Q: A tyrosine in a surface loop marks this site on a ubiquitin-like domain-containing protein from a Thermoprotei archaeon.

The target is: MGRKLCLEFRGSLTRHFGDVVCVDVEDCPTLRDVVVRLAFERRAPVNHEYILFSAGDEYVGPDTDVCSIGSSRIAVHYVHPGG

The starting minibinder, 91 residues long, is: SEFARRKRRYKAKLERRFRRVKRPAEIKVYRDFDDGRTVILVIVFDEDDPNREVLAMPFFVPPDTSDDEIDEIADAIFASVMRRLRRIENQ

Predicted structure:
Amino acid sequence: MGRKLCLEFRGSLTRHFGDVVCVDVEDCPTLRDVVVRLAFERRAPVNHEYILFSAGDEYVGPDTDVCSIGSSRIAVHYVHPGG
Amino acid sequence: SEFARRKRRYKAKLERRFRRVKRPAEIKVYRDFDDGRTVILVIVFDEDDPNREVLAMPFFVPPDTSDDEIDEIADAIFASVMRRLRRIENQ
Repeated sequence: MGRKLCLEFRGSLTRHFGDVVCVDVEDCPTLRDVVVRLAFERRAPVNHEYILFSAGDEYVGPDTDVCSIGSSRIAVHYVHPGG
Repeated sequence: SEFARRKRRYKAKLERRFRRVKRPAEIKVYRDFDDGRTVILVIVFDEDDPNREVLAMPFFVPPDTSDDEIDEIADAIFASVMRRLRRIENQ
């Protein structure tokens, strides 16, 4: 049985992905893997090093597997490194 | 909770600073899922288009900060964001 994950894209990412993309995921990929695959499918020139994920009030790192997250909706931001 | 209190203080301080300089901005504060650090995401919008993000910067800070430390950190974050923003807008 596949798990459904919805990615809510913010900022400039909406130009490539739209506001929300929901996917069925299997084998517990990382958040990075999901976005990299979507970027490949959409031919989006996205640098994965500039992606920030959040679920509700939590920041979630890109190498977190989707099965360990308690939320099926993840916000995705494209950011510059700060301090 | 202590996180919720710190979140409110970071947001209030930073929102006030951006209002004072009349720059539309959004301040999001998260707890890092892995190590509990506070993650502050500052998003600055275009002056003429409030739906256009011109800069988004994350800051990772220690979780156990006093109110005085929060105020100092927020001021440093604001200064860092404004420096980057001026560089972008002066090109």

How do they meet?

A: Every structure and binding outcome here is a computational estimate, and none has been measured. The binder's first strand and the loop after it form backbone hydrogen bonds with target D57 and that tyrosine, Y59. Its third strand lies along target V79 and H80.

Q: What is the first swap in the binder, P58M, expected to do to binding?

A: Probably strengthen it. This third-strand position still rests against target L52 and V79, and now forms backbone hydrogen bonds with target H80 and G82. Proline lacks a backbone NH, so replacing it plausibly lets the strand pair properly. Binder Y30 and L41 also reach target L52, and binder R84 bonds to target H80. M58 is carried forward.

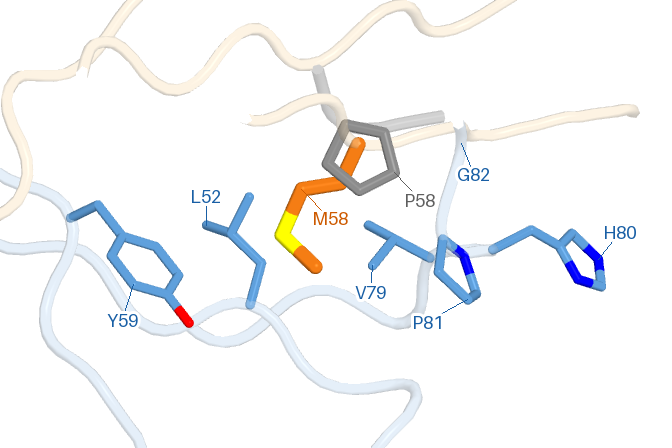
P58M near target L52, V79, H80 and G82, with the old side chain gray, the new one orange and target residues blue. These views use one predicted model apiece and draw its polar contacts as dashes; only those that persist from model to model count as bonds in the text.

Q: Is the Y30N variant predicted to hold on as well as the best design so far?

A: No, far less well. Binder Y30, in the first strand, lies across target L52, S54, D57, E58 and Y59. With asparagine, no reliable bound arrangement emerges. A small polar group probably cannot replace that broad, largely nonpolar surface. Tyrosine stays.

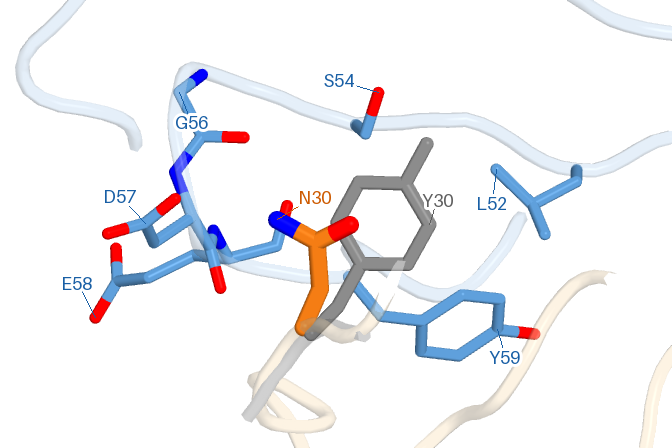
Y30N, overlaid on the earlier pose, near target L52, S54 and D57 to Y59.

Q: True or false: R17H would raise the predicted affinity.

A: False; it stays about level. This position in the binder's first helix makes no consistent contact with the target as either residue, so the swap is set aside.

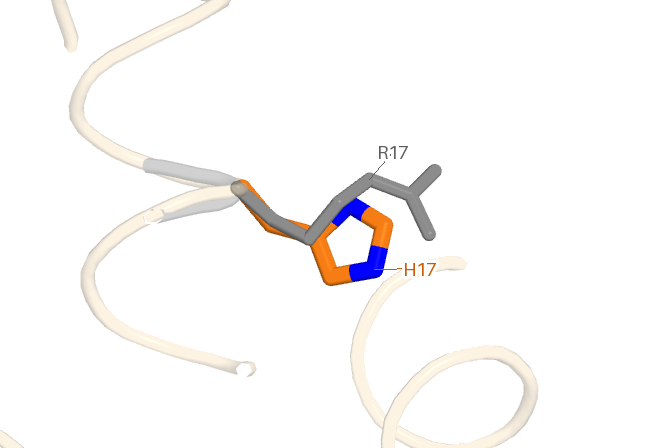
R17H, with no target residue near enough to draw.

Q: Is M57N modelled as a stronger binder or a weaker one?

A: Neither; it is about equivalent. Binder M57, in the third strand, only grazes target H80, P81 and G82. Asparagine instead hydrogen-bonds to the backbone of target D57, but the binder sits in a different pose, so this is more than a local exchange. Methionine remains.

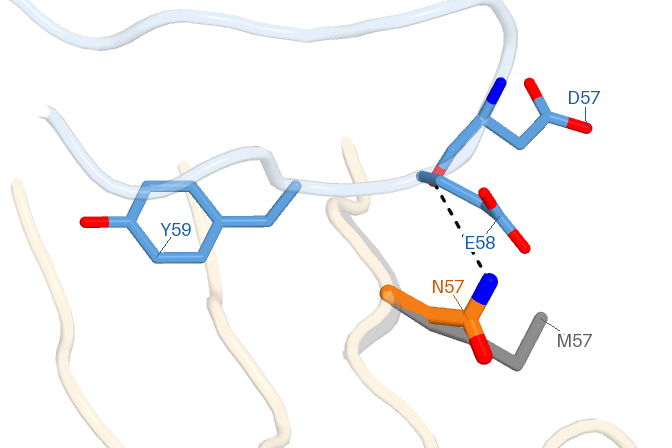
M57N near target D57, E58 and Y59, with the old binder overlaid on the new pose.

Q: Is L41V predicted to improve on the best design so far?

A: No, it is a step backward. From the second strand, binder L41 nestles against target L52, H77 and V79, whereas valine just brushes L52 and V79. Binder Y30 also loses target L52, and binder R84 loses target H80. Valine seems too short to fill the space, and leucine stays.

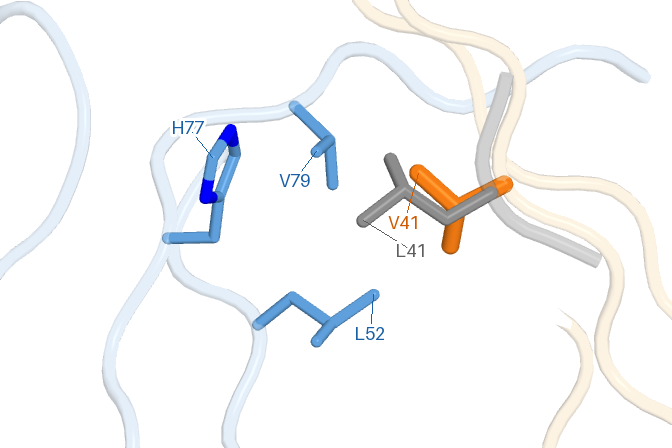
L41V beside target L52, H77 and V79.

Q: Any computed binding penalty from Y30H?

A: Yes, a large one. Tyrosine's spread over target L52, S54 and D57 to Y59 gives way to a complex that cannot be placed with confidence. Histidine is aromatic but smaller and more polar, so a ring alone apparently isn't enough. The swap is dropped.

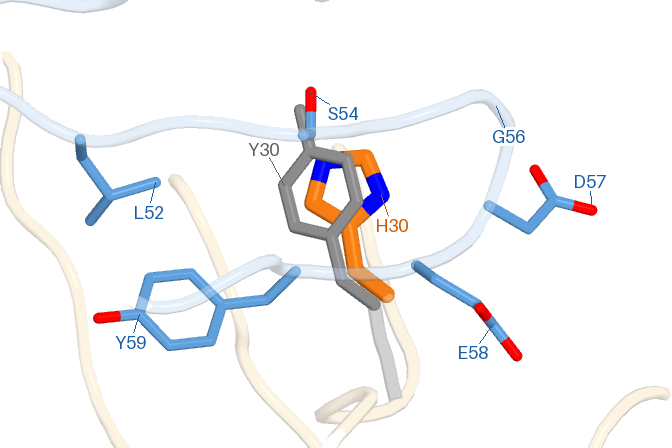
Y30H near target L52, S54 and D57 to Y59.

Q: What is M58F expected to do to binding?

A: Probably weaken it. Phenylalanine keeps methionine's backbone bonds and its contacts with target L52 and V79, and also presses against target H80 and P81. However, binder Y30 and L41 lose target L52, and binder R84 loses its bond to target H80. The rigid ring may crowd its neighbours, so M58 stays.

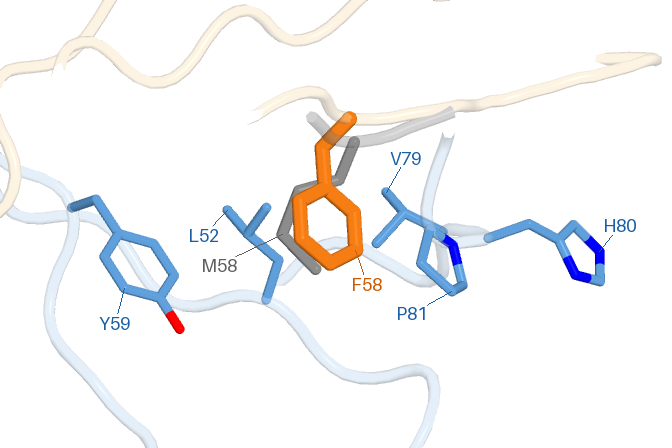
M58F among target L52, V79, H80 and P81.

Q: Does the modelled F59I variant hold on as well as before?

A: No, less well. Binder F59, in the third strand, leans on target G82, while isoleucine finds no lasting partner. Binder M58 gains target Y59, but binder L41 loses target L52 and binder R84 loses target H80. A flat ring may suit the exposed backbone of glycine better than a branched chain does. F59 is retained.

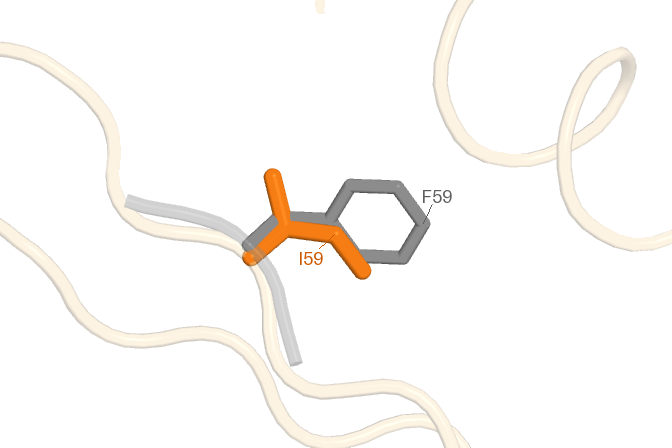
F59I, with the old binder overlaid on the new pose and no target residue near enough to draw.

Q: True or false: F33Y would boost the predicted affinity.

A: False; it goes down. Binder F33, in the loop after the first strand, has a backbone bond to target Y59 and touches target V60 and T64. Tyrosine keeps Y59 and V60 but trades T64 for a hydrogen bond to the backbone of target S68. Accommodating the hydroxyl may cost more than that bond returns. The swap is not kept.

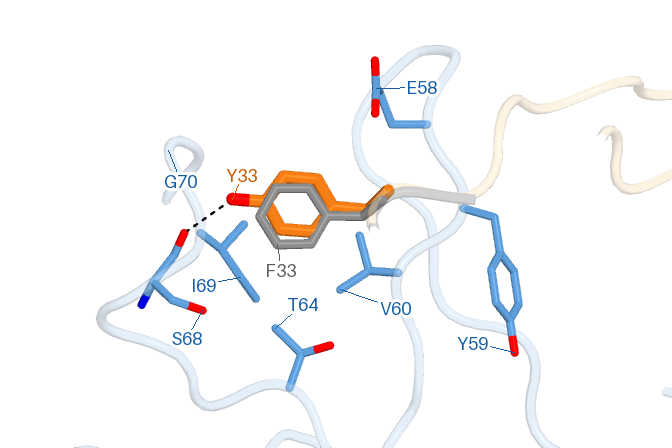
F33Y near target Y59, V60, T64 and S68.

Q: Is F33R predicted to be stronger or weaker than the best design so far?

A: Stronger. Arginine preserves the backbone bond to target Y59 and gives up target V60 and T64. It lies along target E58 and hydrogen-bonds to both the backbone and side chain of target S68. A flexible, positive side chain probably suits this polar, acidic edge better than either ring. R33 is carried forward.

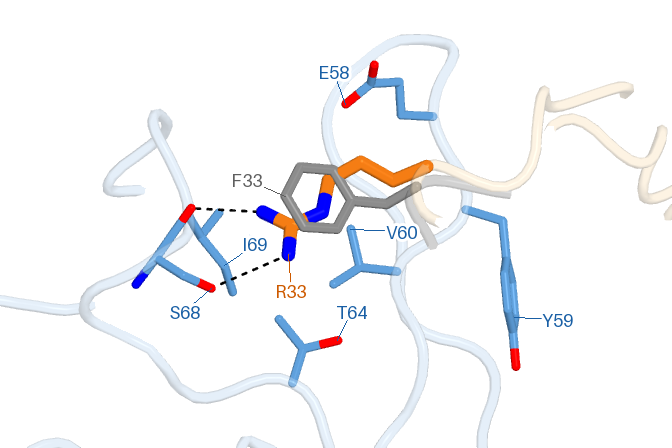
F33R near target E58, Y59, T64 and S68.

Q: With R33 in place, is R17H a predicted improvement?

A: No, it is roughly equal again. Neither side chain on this helix engages the target consistently, and R17 stays.

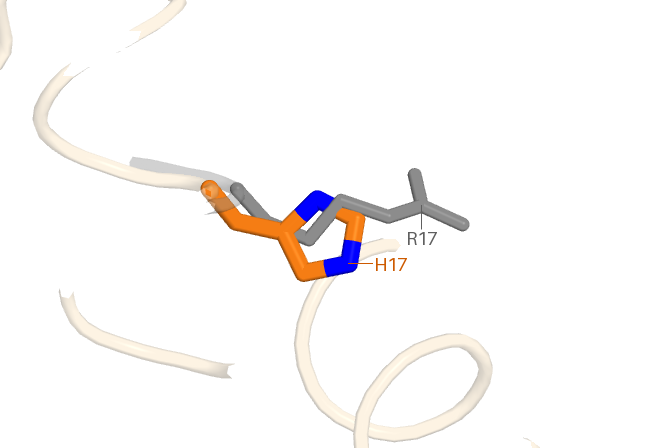
R17H, with no target residue in drawing range.

Q: Any predicted penalty from Y30Q?

A: Yes, a heavy one. Glutamine hydrogen-bonds to target S54 and still touches target D57 and E58, but loses tyrosine's contacts with target L52 and Y59. Together with asparagine and histidine, this suggests that polar groups cannot substitute for nonpolar cover here. Y30 remains.

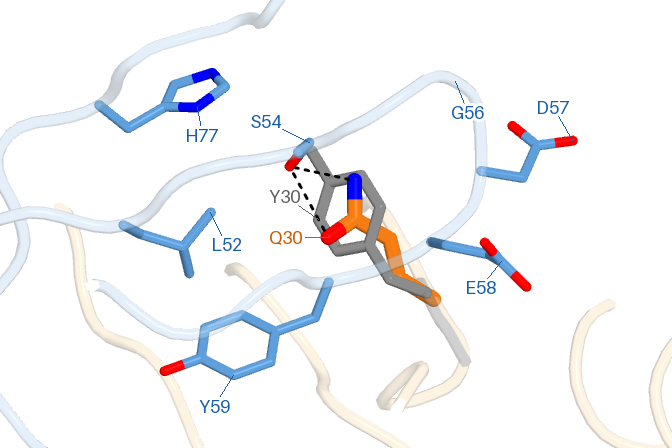
Y30Q near target L52, S54 and D57 to Y59.

Q: What effect on binding is expected from M58S?

A: It probably strengthens it. Serine keeps the backbone bonds to target H80 and G82 and the contact with target V79. It lets go of target L52, as does binder Y30, while binder L41 gains target V79. The backbone seems to matter most here, and a small side chain may let the neighbours settle. S58 is adopted.

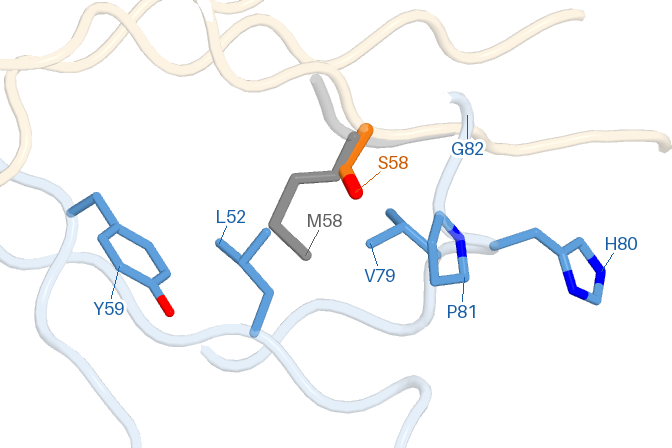
M58S near target L52, V79, H80 and G82.

Q: Is the R31I variant predicted to hold on as well as before?

A: No, it holds less well. Both residues make the first strand's backbone bonds to target D57 and Y59. Arginine also forms a salt bridge with target E58, which isoleucine merely touches. Losing that charge pairing is the likely cost, so R31 stays.

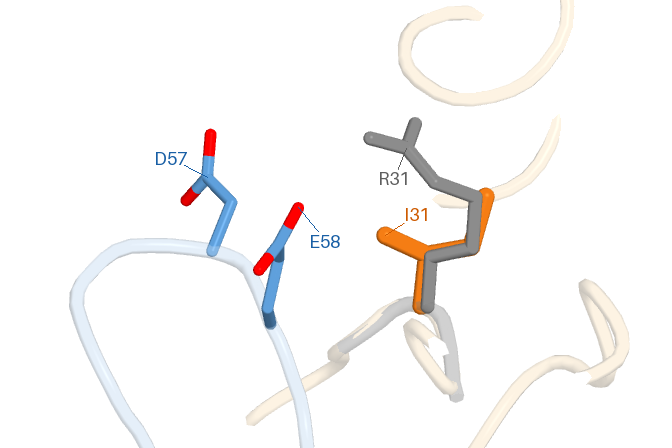
R31I beside target D57 and E58.

Q: True or false: S58K would lift the computed affinity.

A: False; it falls sharply. Lysine retains serine's backbone bonds and its contact with target V79, and adds target L52 and P81. Those contacts alone don't explain the drop. Since similarly long methionine is tolerated, the likely trouble is a charge placed among nonpolar residues. Serine is kept.

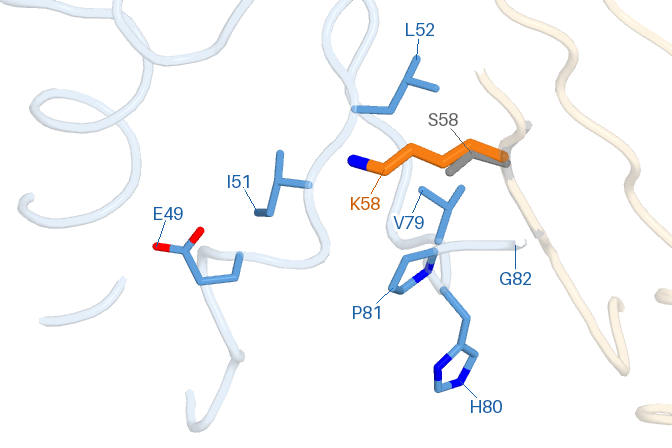
S58K among target L52, V79, H80, P81 and G82.

Q: Is Y30L modelled as stronger or weaker?

A: Neither; it is about the same. Binder Y30 now covers target S54, D57, E58, Y59 and H77. Leucine keeps all but H77, which binder K28 picks up. Binder R33 trades its bonds to target Y59 and S68 for a salt bridge with target E58. Nonpolar bulk seems sufficient without a ring, but with no gain, Y30 stays.

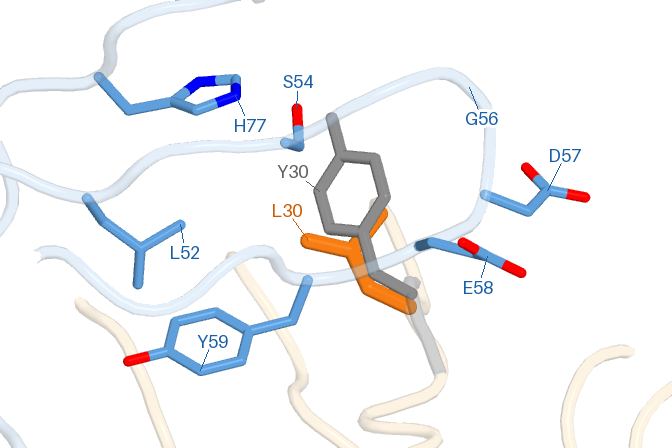
Y30L near target S54, D57 to Y59 and H77.

Q: Does F59A improve on the best design so far in the predictions?

A: No, it is a setback. Alanine loses the ring's contact with target G82. Binder E53 gains target G11 and binder R84 gains target H80, but binder R33 loses its backbone bond to target Y59, and binder S58 leaves target V79. As with isoleucine, removing the ring appears to unsettle contacts elsewhere. F59 remains.

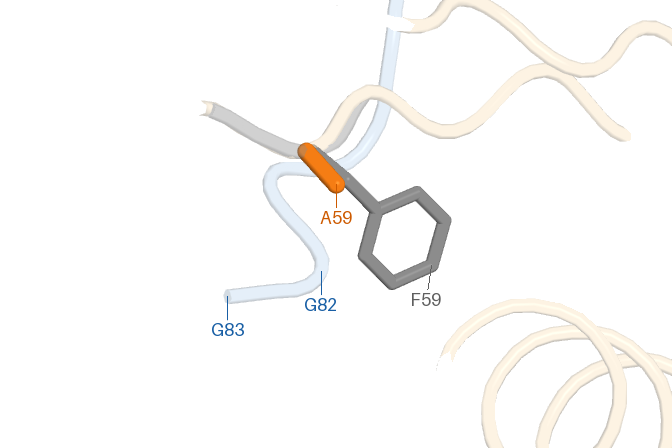
F59A near target G82 and G83.

Q: Any predicted binding penalty from L41F?

A: None; it brings a gain. Binder L41 at this stage touches target H77 and V79, and phenylalanine extends that reach to target L52. Binder S58 also gains a further hydrogen bond to the backbone of target H80. Given the loss with valine, this largely nonpolar patch seems to reward bulk. F41 is kept.

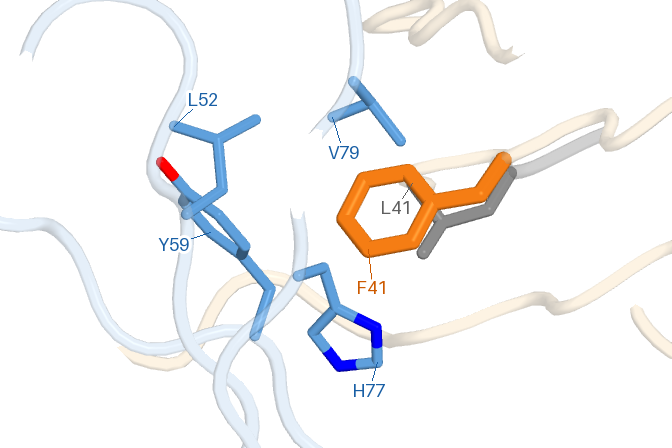
L41F beside target L52, H77 and V79.

Q: Which design is best overall?

A: The one from that last round, which differs from the start by F33R, L41F and P58S. It is predicted to bind far better than the starting design, and its interface is modelled with confidence.

Its sequence is: SEFARRKRRYKAKLERRFRRVKRPAEIKVYRDRDDGRTVIFVIVFDEDDPNREVLAMSFFVPPDTSDDEIDEIADAIFASVMRRLRRIENQ

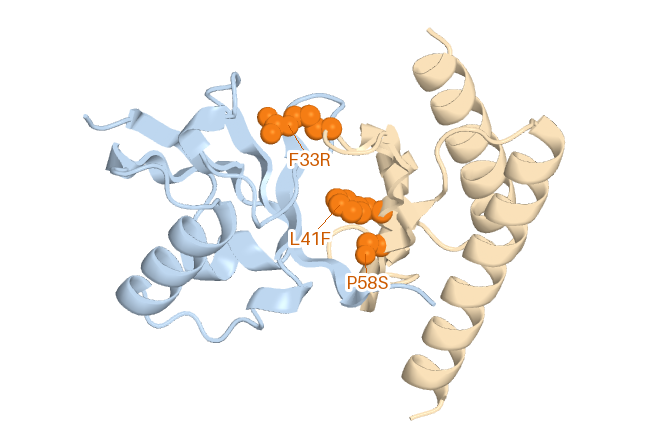
The whole final complex, with the target pale blue, the binder pale orange and the changed side chains as orange spheres.

Q: What does this target want from a binder?

A: The predictions favor backbone pairing along two stretches: binder R31 and R33 with target D57 and Y59, and binder A56 and S58 with target H80 and G82. Between them, they favor a large, mostly nonpolar residue at binder position 30, tyrosine or leucine, and phenylalanine at 41 against target L52, H77 and V79. Binder position 58 does best with small, uncharged serine, and 59 with its ring against target G82.

Along the polar edge, arginine is preferred at binder position 31, beside target E58, although their salt bridge is not evident in the final model, and at 33, where it reaches target S68. Binder D32, V39 and F60 surround target Y59, and binder K7 pairs with target D57, though no round tests them.

The predictions argue against asparagine, glutamine or histidine at binder position 30, isoleucine at 31, tyrosine at 33, a shorter side chain at 41, and removing the ring at 59. At 58, they disfavor proline, phenylalanine and especially lysine, even though the last two touch more of the target than serine does.